A nanobody against the regulatory protein RecX

A phenylalanine set in a helix among acidic side chains was the landmark of this site on the target, the regulatory protein RecX. The binder was a nanobody (VHH). All structures were computed, and each effect on binding was a judgement drawn from a modelled interface, with nothing measured.

Target sequence: MEDHQLSKSLQSIGKSCFVKNFELFSDAAISDLDAMQFLMDDQGYEQTGARTRVREGRRIIESGRAKDALKIIADARLEDSTLADKAYRLSL

Starting nanobody: QVQLQESGGGLVQAGGSLRLSCAASGNISSIGLMGWYRQAPGKEREFVAGILGDGTLYADSVKGRFTISRDNAKNTVYLQMNSLKPEDTAVYYCAARLEGSVGYYWGQGTQVTVSS

Co-folded model of the target and the binder:
Amino acid sequence: MEDHQLSKSLQSIGKSCFVKNFELFSDAAISDLDAMQFLMDDQGYEQTGARTRVREGRRIIESGRAKDALKIIADARLEDSTLADKAYRLSL
Amino acid sequence: QVQLQESGGGLVQAGGSLRLSCAASGNISSIGLMGWYRQAPGKEREFVAGILGDGTLYADSVKGRFTISRDNAKNTVYLQMNSLKPEDTAVYYCAARLEGSVGYYWGQGTQVTVSS
């Protein structure tokens, strides 16, 4: 995955969504459908948006670019301090 | 290290209920995803239910019948299993995943047997 593809994928997911749901996206035992349903039920995404986010979030991780994505998020300094701290911890 | 101790398994008639508990100890401040997996004889281990942040997620096969909850003061996760079916017969494993880790810590498992 090239740097411009990573940036576009991260824009499609949203920085907060990627870091908040990192454990969900990175657990292969959780199906795409169950992950989508969690995003819809817990975080209010519509079906199409949830599908895109699961697909793109897992694509970043499966391509080996997760650390780079987390460094981008940490440098962006999210307003939610809990998520900003999590991004920093995961980027190390 | 994280240590996980399951309890609450047993033999129950179809339509009955059981409640599983999983107490976590050790270096637990960094647990990200915690939940339950199960494995029936001759089958692969499968996801059942989990807690991420304040949210809960369920495998489709248990939705509406099983409820996961957490007591943060006791560092314990519960799985309330209602309307049990013979297909729910399995060893149930508690699992925890630390933030930033790819690995799981697993409990030793507790047997749930649902007779018809």

Numbering ran sequentially along each chain, without an antibody scheme. At the start, binder Leu52 and Leu57 lay against that phenylalanine, Phe38, while binder Phe47 covered target Ala29 and Ile30. Binder Leu33 rested on target Glu23, and binder Tyr37 and Tyr104 hydrogen-bonded to target Asp27. Each trial altered the best binder so far, called the reference.

In trial 1, Gly32His and Thr56Ser rendered the binder less potent in the prediction. In CDR1, Gly32 had only grazed target Glu23, whereas the histidine pressed against it and formed a hydrogen bond. Binder Arg97 and Gly100 also gained hydrogen bonds to that glutamate, but Leu33 lost its packing there, which may have outweighed the gains. Position 56 stayed marginal to target Phe38.

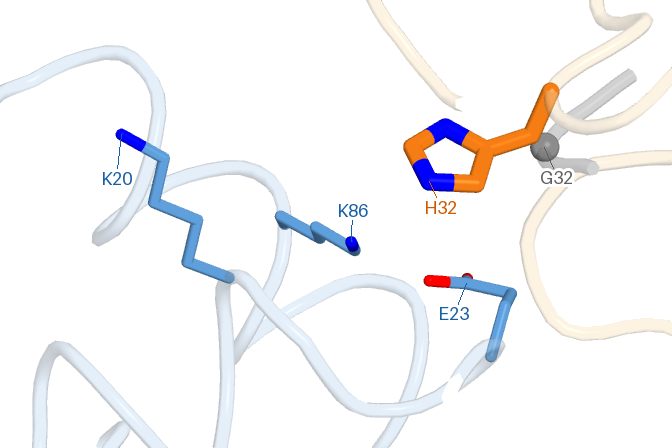
Gly32His beside target Lys20, Glu23 and Lys86, with the old side chain gray, the new one orange and target residues blue. Dashes in these pictures mark polar contacts in a single prediction; the description keeps to bonds found in a majority of the models.

Trial 2 concerned Leu52Ala and Gly55Leu: predicted binding worsened greatly. In CDR2, Leu52 had spanned target Glu23 and Phe38, and Gly55 had brushed target Phe38 and Asp42. The variant could not be placed reliably. Lost nonpolar surface at 52 or crowding at 55 could each have been responsible.

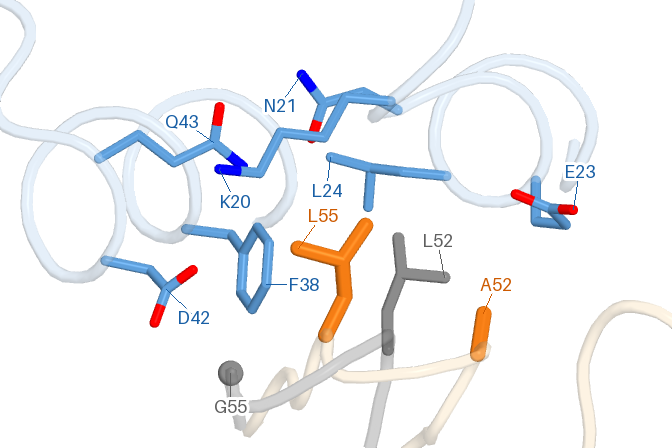
Leu52Ala and Gly55Leu, with target residues including Glu23, Phe38 and Asp42.

After Leu57Ile and Tyr104Arg in trial 3, the binder was predicted to hold the target more tightly than the reference did. Ile57 kept the leucine's contacts with target Ile30 and Phe38. In CDR3, Arg104 replaced a hydrogen bond to target Asp27 with a salt bridge, although binder Arg97 lost its hydrogen bond to target Ser26. Charge pairing plausibly helped, but neither substitution was tested alone. Both were carried forward.

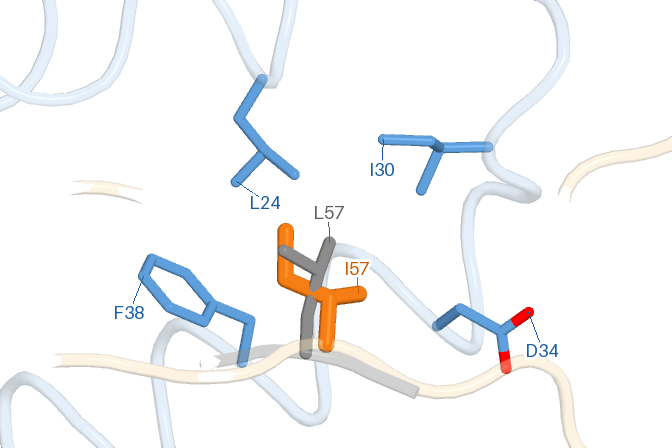
Leu57Ile among target Leu24, Ile30, Asp34 and Phe38.

Leu52Arg and Arg104Asn, in trial 4, made the modelled binder far less potent. No dependable binding arrangement emerged. Arginine put a charge where leucine had lain against target Phe38 and Glu23, and the short, neutral asparagine could not keep the salt bridge to target Asp27. Either change might have been costly.

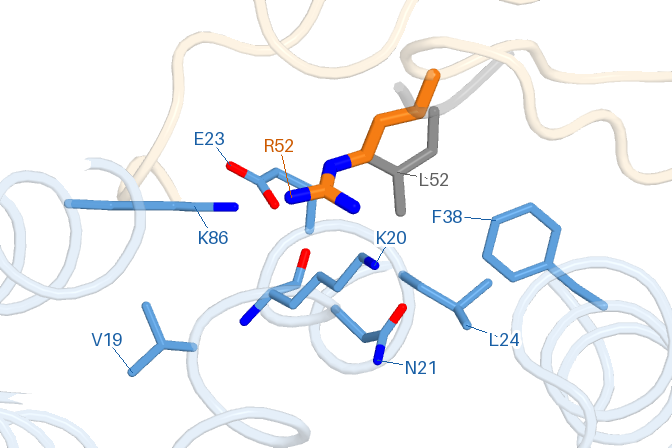
Leu52Arg laid onto the earlier design's pose, near target Glu23, Leu24 and Phe38.

For Ile57Phe and Arg97Gly in trial 5, the consequence was much weaker predicted binding. The ring at 57 retained target Ile30 and Phe38 and also reached Leu24. In CDR3, Arg97 had leaned on target Glu23, while glycine made no lasting contact. Removing a positive side chain from this acidic surface seemed the likelier cause, though the ring may also have fitted poorly.

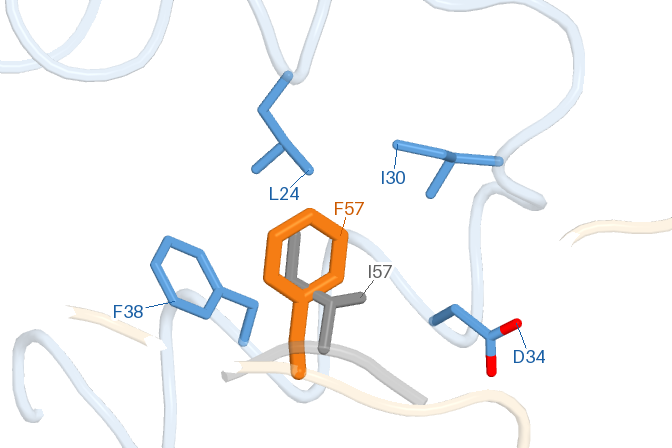
Ile57Phe with target Leu24, Ile30, Asp34 and Phe38.

With Gly55Leu and Ile57Ser in trial 6, the expected grip was far looser than that of the reference. The binder's position became uncertain. A small, polar serine would be a poor replacement for isoleucine against target Ile30 and Phe38. However, Gly55Leu had now appeared in two such variants, so the loop may also have needed glycine's size or flexibility.

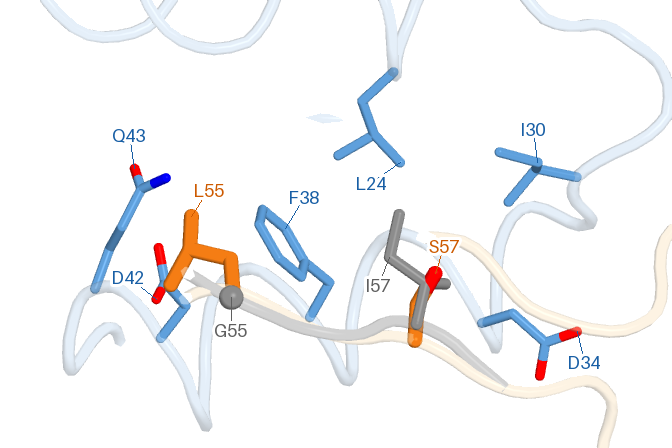
Ile57Ser and Gly55Leu laid onto the earlier design's pose, near target Ile30, Phe38 and Asp42.

In trial 7, Met34Ile rendered the binder more potent by computation. Neither side chain at this CDR1 position touched the target consistently, so contacts did not explain the gain. The position usually faces the nanobody's core, where isoleucine may have steadied the loop. The variant became the reference.

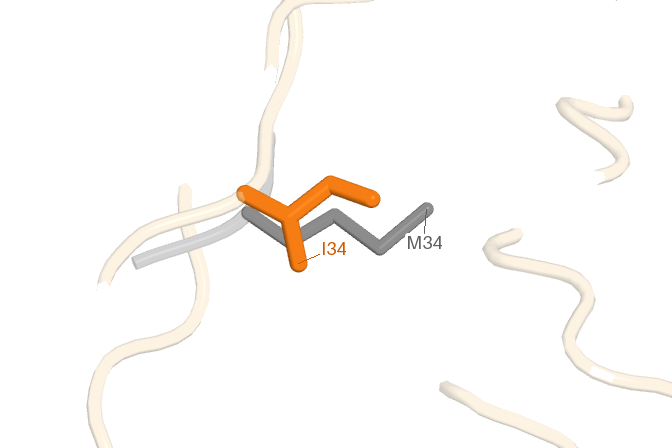
Met34Ile, with no target residue near enough to be drawn.

Trial 8 brought Gly32Ser and Tyr58Glu, and predicted binding worsened. Ser32 added packing and a hydrogen bond to target Glu23, as histidine had, again without a net benefit. Position 58 remained at the fringe of target Asp34, where a glutamate might have been repelled, and neighbouring binder Ile57 lost contact with target Ile30.

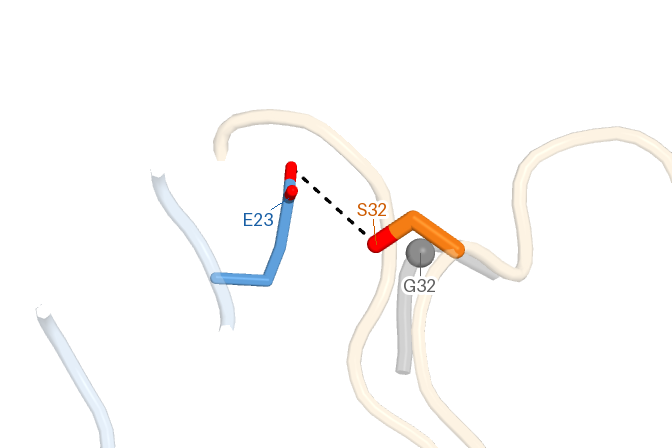
Gly32Ser next to target Glu23.

After Leu33Gly in trial 9, the binder was predicted to hold on far more loosely than the reference. The leucine had lain against target Glu23, and without it no trustworthy complex was obtained. This lone substitution suggested that the side chain mattered, as a packing surface or as a support for CDR1.

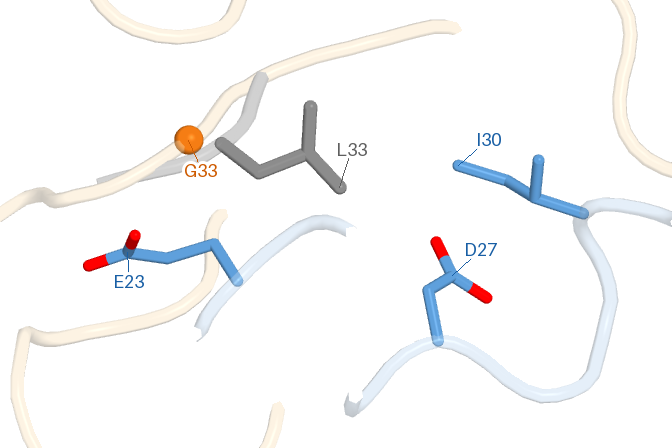
Leu33Gly with target Glu23, Asp27 and Ile30.

Leu33Ile and Arg104Lys left the modelled binder less potent in trial 10. Ile33 still met target Glu23, and Lys104 still formed a salt bridge with target Asp27, so the contacts offered no clear reason. Leucine's shape or arginine's broader hydrogen-bonding group may have fitted better.

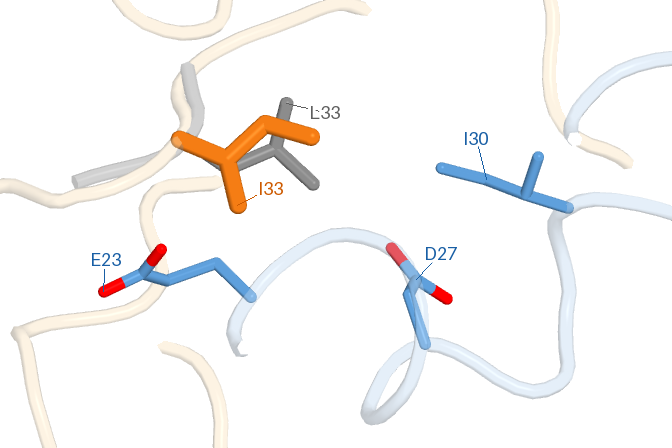
Leu33Ile with target Glu23, Asp27 and Ile30.

Trial 11 concerned Ile57Lys and Arg104Tyr: computed binding fell sharply. The variant had no reliable placement. Tyrosine gave up the charge that paired with target Asp27, but it had been tolerated in the starting design. Suspicion therefore fell more on lysine, which brought a charge to the nonpolar patch of target Ile30 and Phe38.

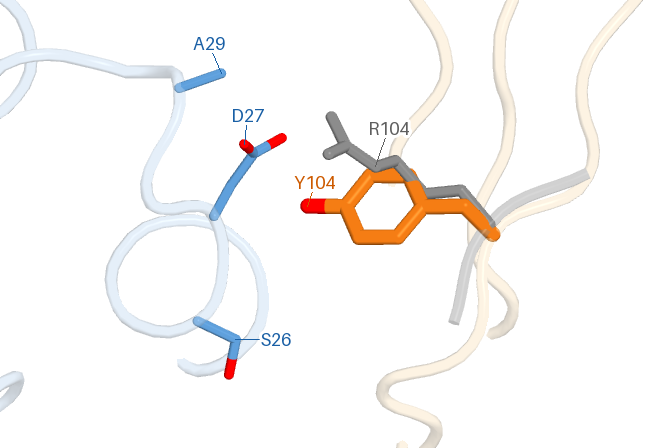
Arg104Tyr laid onto the earlier design's pose, beside target Ser26, Asp27 and Ala29.

After Asp54Glu in trial 12, the binder was expected to hold on about as tightly as the reference. The aspartate in CDR2 had made no stable contact, and the longer glutamate only just reached target Asp42, consistent with a peripheral position. The substitution was not kept.

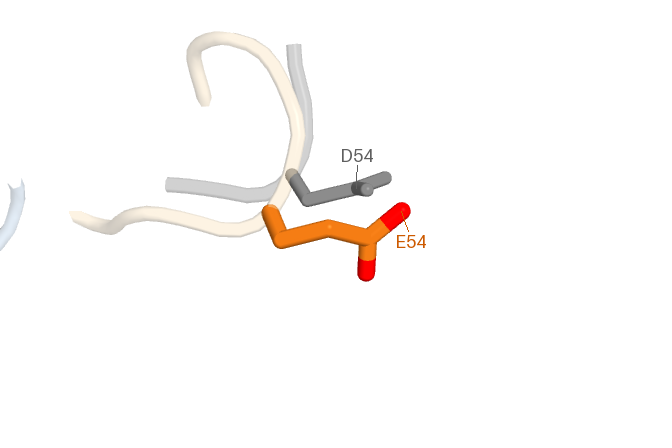
Asp54Glu, with no target residue close enough to appear.

In trial 13, Ile28Val and Gly100Ser rendered the binder far more potent in the prediction. Position 28 made no persistent contact before or after. Gly100 had skimmed target Glu23 and Leu90, and serine instead skimmed Arg89 and Leu90. The larger changes lay elsewhere: binder Glu99 moved its salt bridge from target Arg89 to Lys86, binder Val102 settled on target Phe22, and binder Ile57 reached target Asp34. Serine, being less flexible than glycine, may have reseated CDR3, but its share could not be separated from the valine's. Both entered the reference.

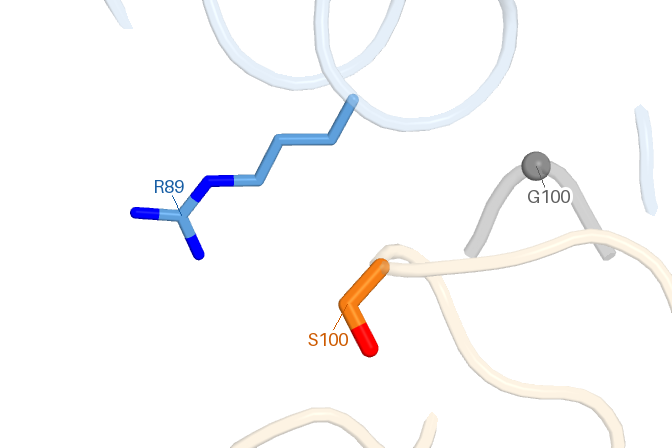
Gly100Ser near target Arg89, with the old binder laid onto the new pose.

For Ile57Tyr and Arg97His in trial 14, the result was much worse predicted binding. By then Arg97 lay along target Glu23, Ser26 and Asp27, hydrogen-bonding to the Ser26 backbone and forming a salt bridge with Asp27. Histidine lost Ser26 and reduced that bridge to a hydrogen bond. Tyr57 exchanged target Asp34 for Leu24, binder Phe47 left target Ala29, and outlying charge pairs rearranged. As in trial 5, an aromatic residue at 57 came with the loss of Arg97, so the cause remained unresolved.

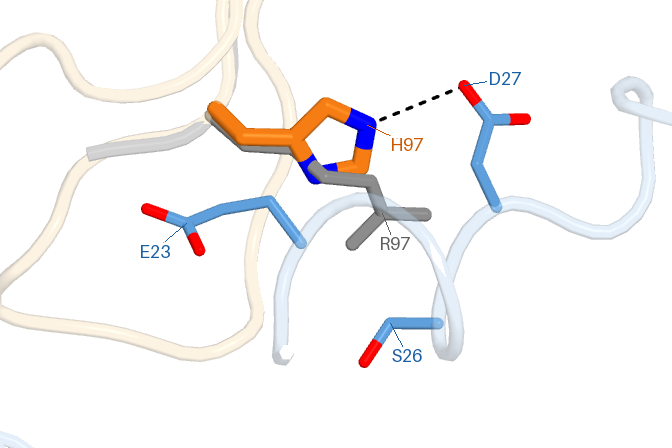
Arg97His against target Glu23, Ser26 and Asp27.

With Ser100Lys in trial 15, the modelled hold was looser than that of the reference. Where serine had made only light contact, lysine formed a salt bridge with target Asp85 and lay against Lys86 and Arg89. Binder Glu99 escaped the like charge of target Glu23 but lost its bridge to Lys86, and binder Val102 left target Phe22. The long side chain apparently displaced contacts worth more than those it added.

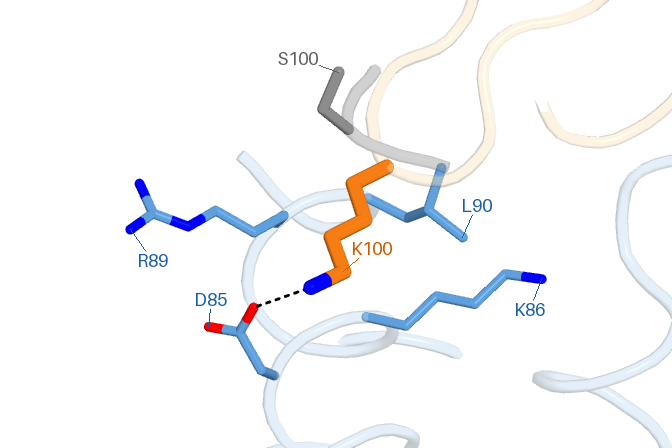
Ser100Lys among target Asp85, Lys86, Arg89 and Leu90.

Leu33Tyr, in trial 16, made the binder far less potent by computation. Tyrosine still rested on target Glu23, but binder Ile57 lost target Ile30 and Asp34, and binder Arg97 lost its hydrogen bond to the backbone of target Ser26. The bulkier ring probably shifted the binder on the site.

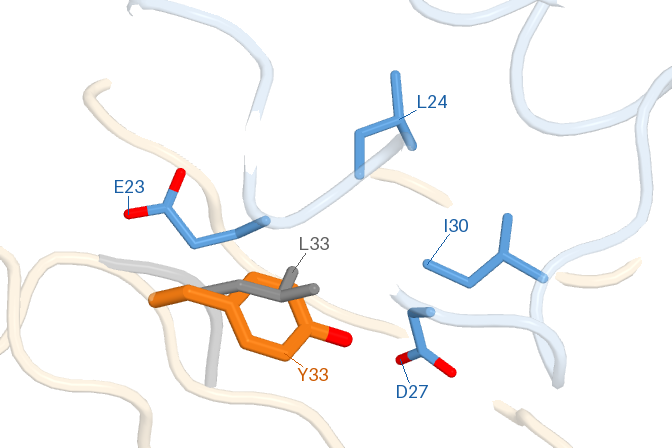
Leu33Tyr with target Glu23, Leu24, Asp27 and Ile30.

The best design overall came from trial 13 and carried Ile28Val, Met34Ile, Leu57Ile, Gly100Ser and Tyr104Arg. Its interface was modelled with confidence, and its predicted binding was far better than at the start.

Final nanobody: QVQLQESGGGLVQAGGSLRLSCAASGNVSSIGLIGWYRQAPGKEREFVAGILGDGTIYADSVKGRFTISRDNAKNTVYLQMNSLKPEDTAVYYCAARLESSVGRYWGQGTQVTVSS

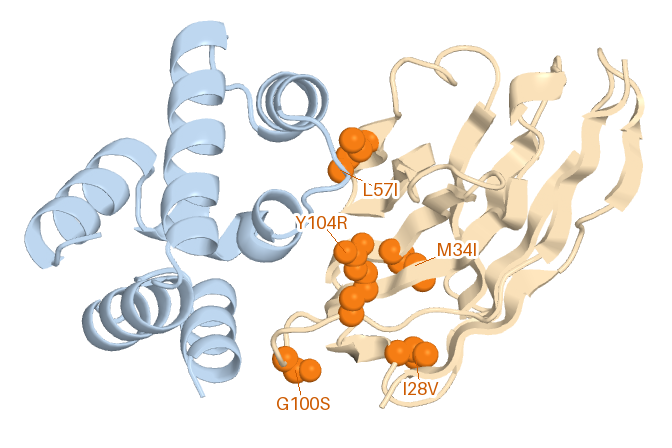
The whole final complex, with the target pale blue, the binder pale orange and side chains that differ from the start as orange spheres.

The predictions favored a binder that combined nonpolar cover with positive charge. Binder Phe47, Leu52 and Ile57 covered the patch formed by target Ala29, Ile30 and Phe38, while Arg97 and Arg104, aided by Tyr37, surrounded target Asp27. Against target Glu23, leucine at 33 did better than a smaller or a larger residue. A small residue at 100 accompanied the contacts of binder Glu99 and Val102 with target Lys86 and Phe22, and isoleucine at binder position 34 helped without steady contact.

The predictions disfavored glycine or tyrosine at 33 and lysine at 100. On the less certain evidence of paired substitutions, they also went against replacing Leu52 or either arginine, enlarging Gly32 or Gly55, and placing polar, charged or aromatic residues at 57. An added hydrogen bond or salt bridge tended not to improve predicted binding when existing packing was lost with it.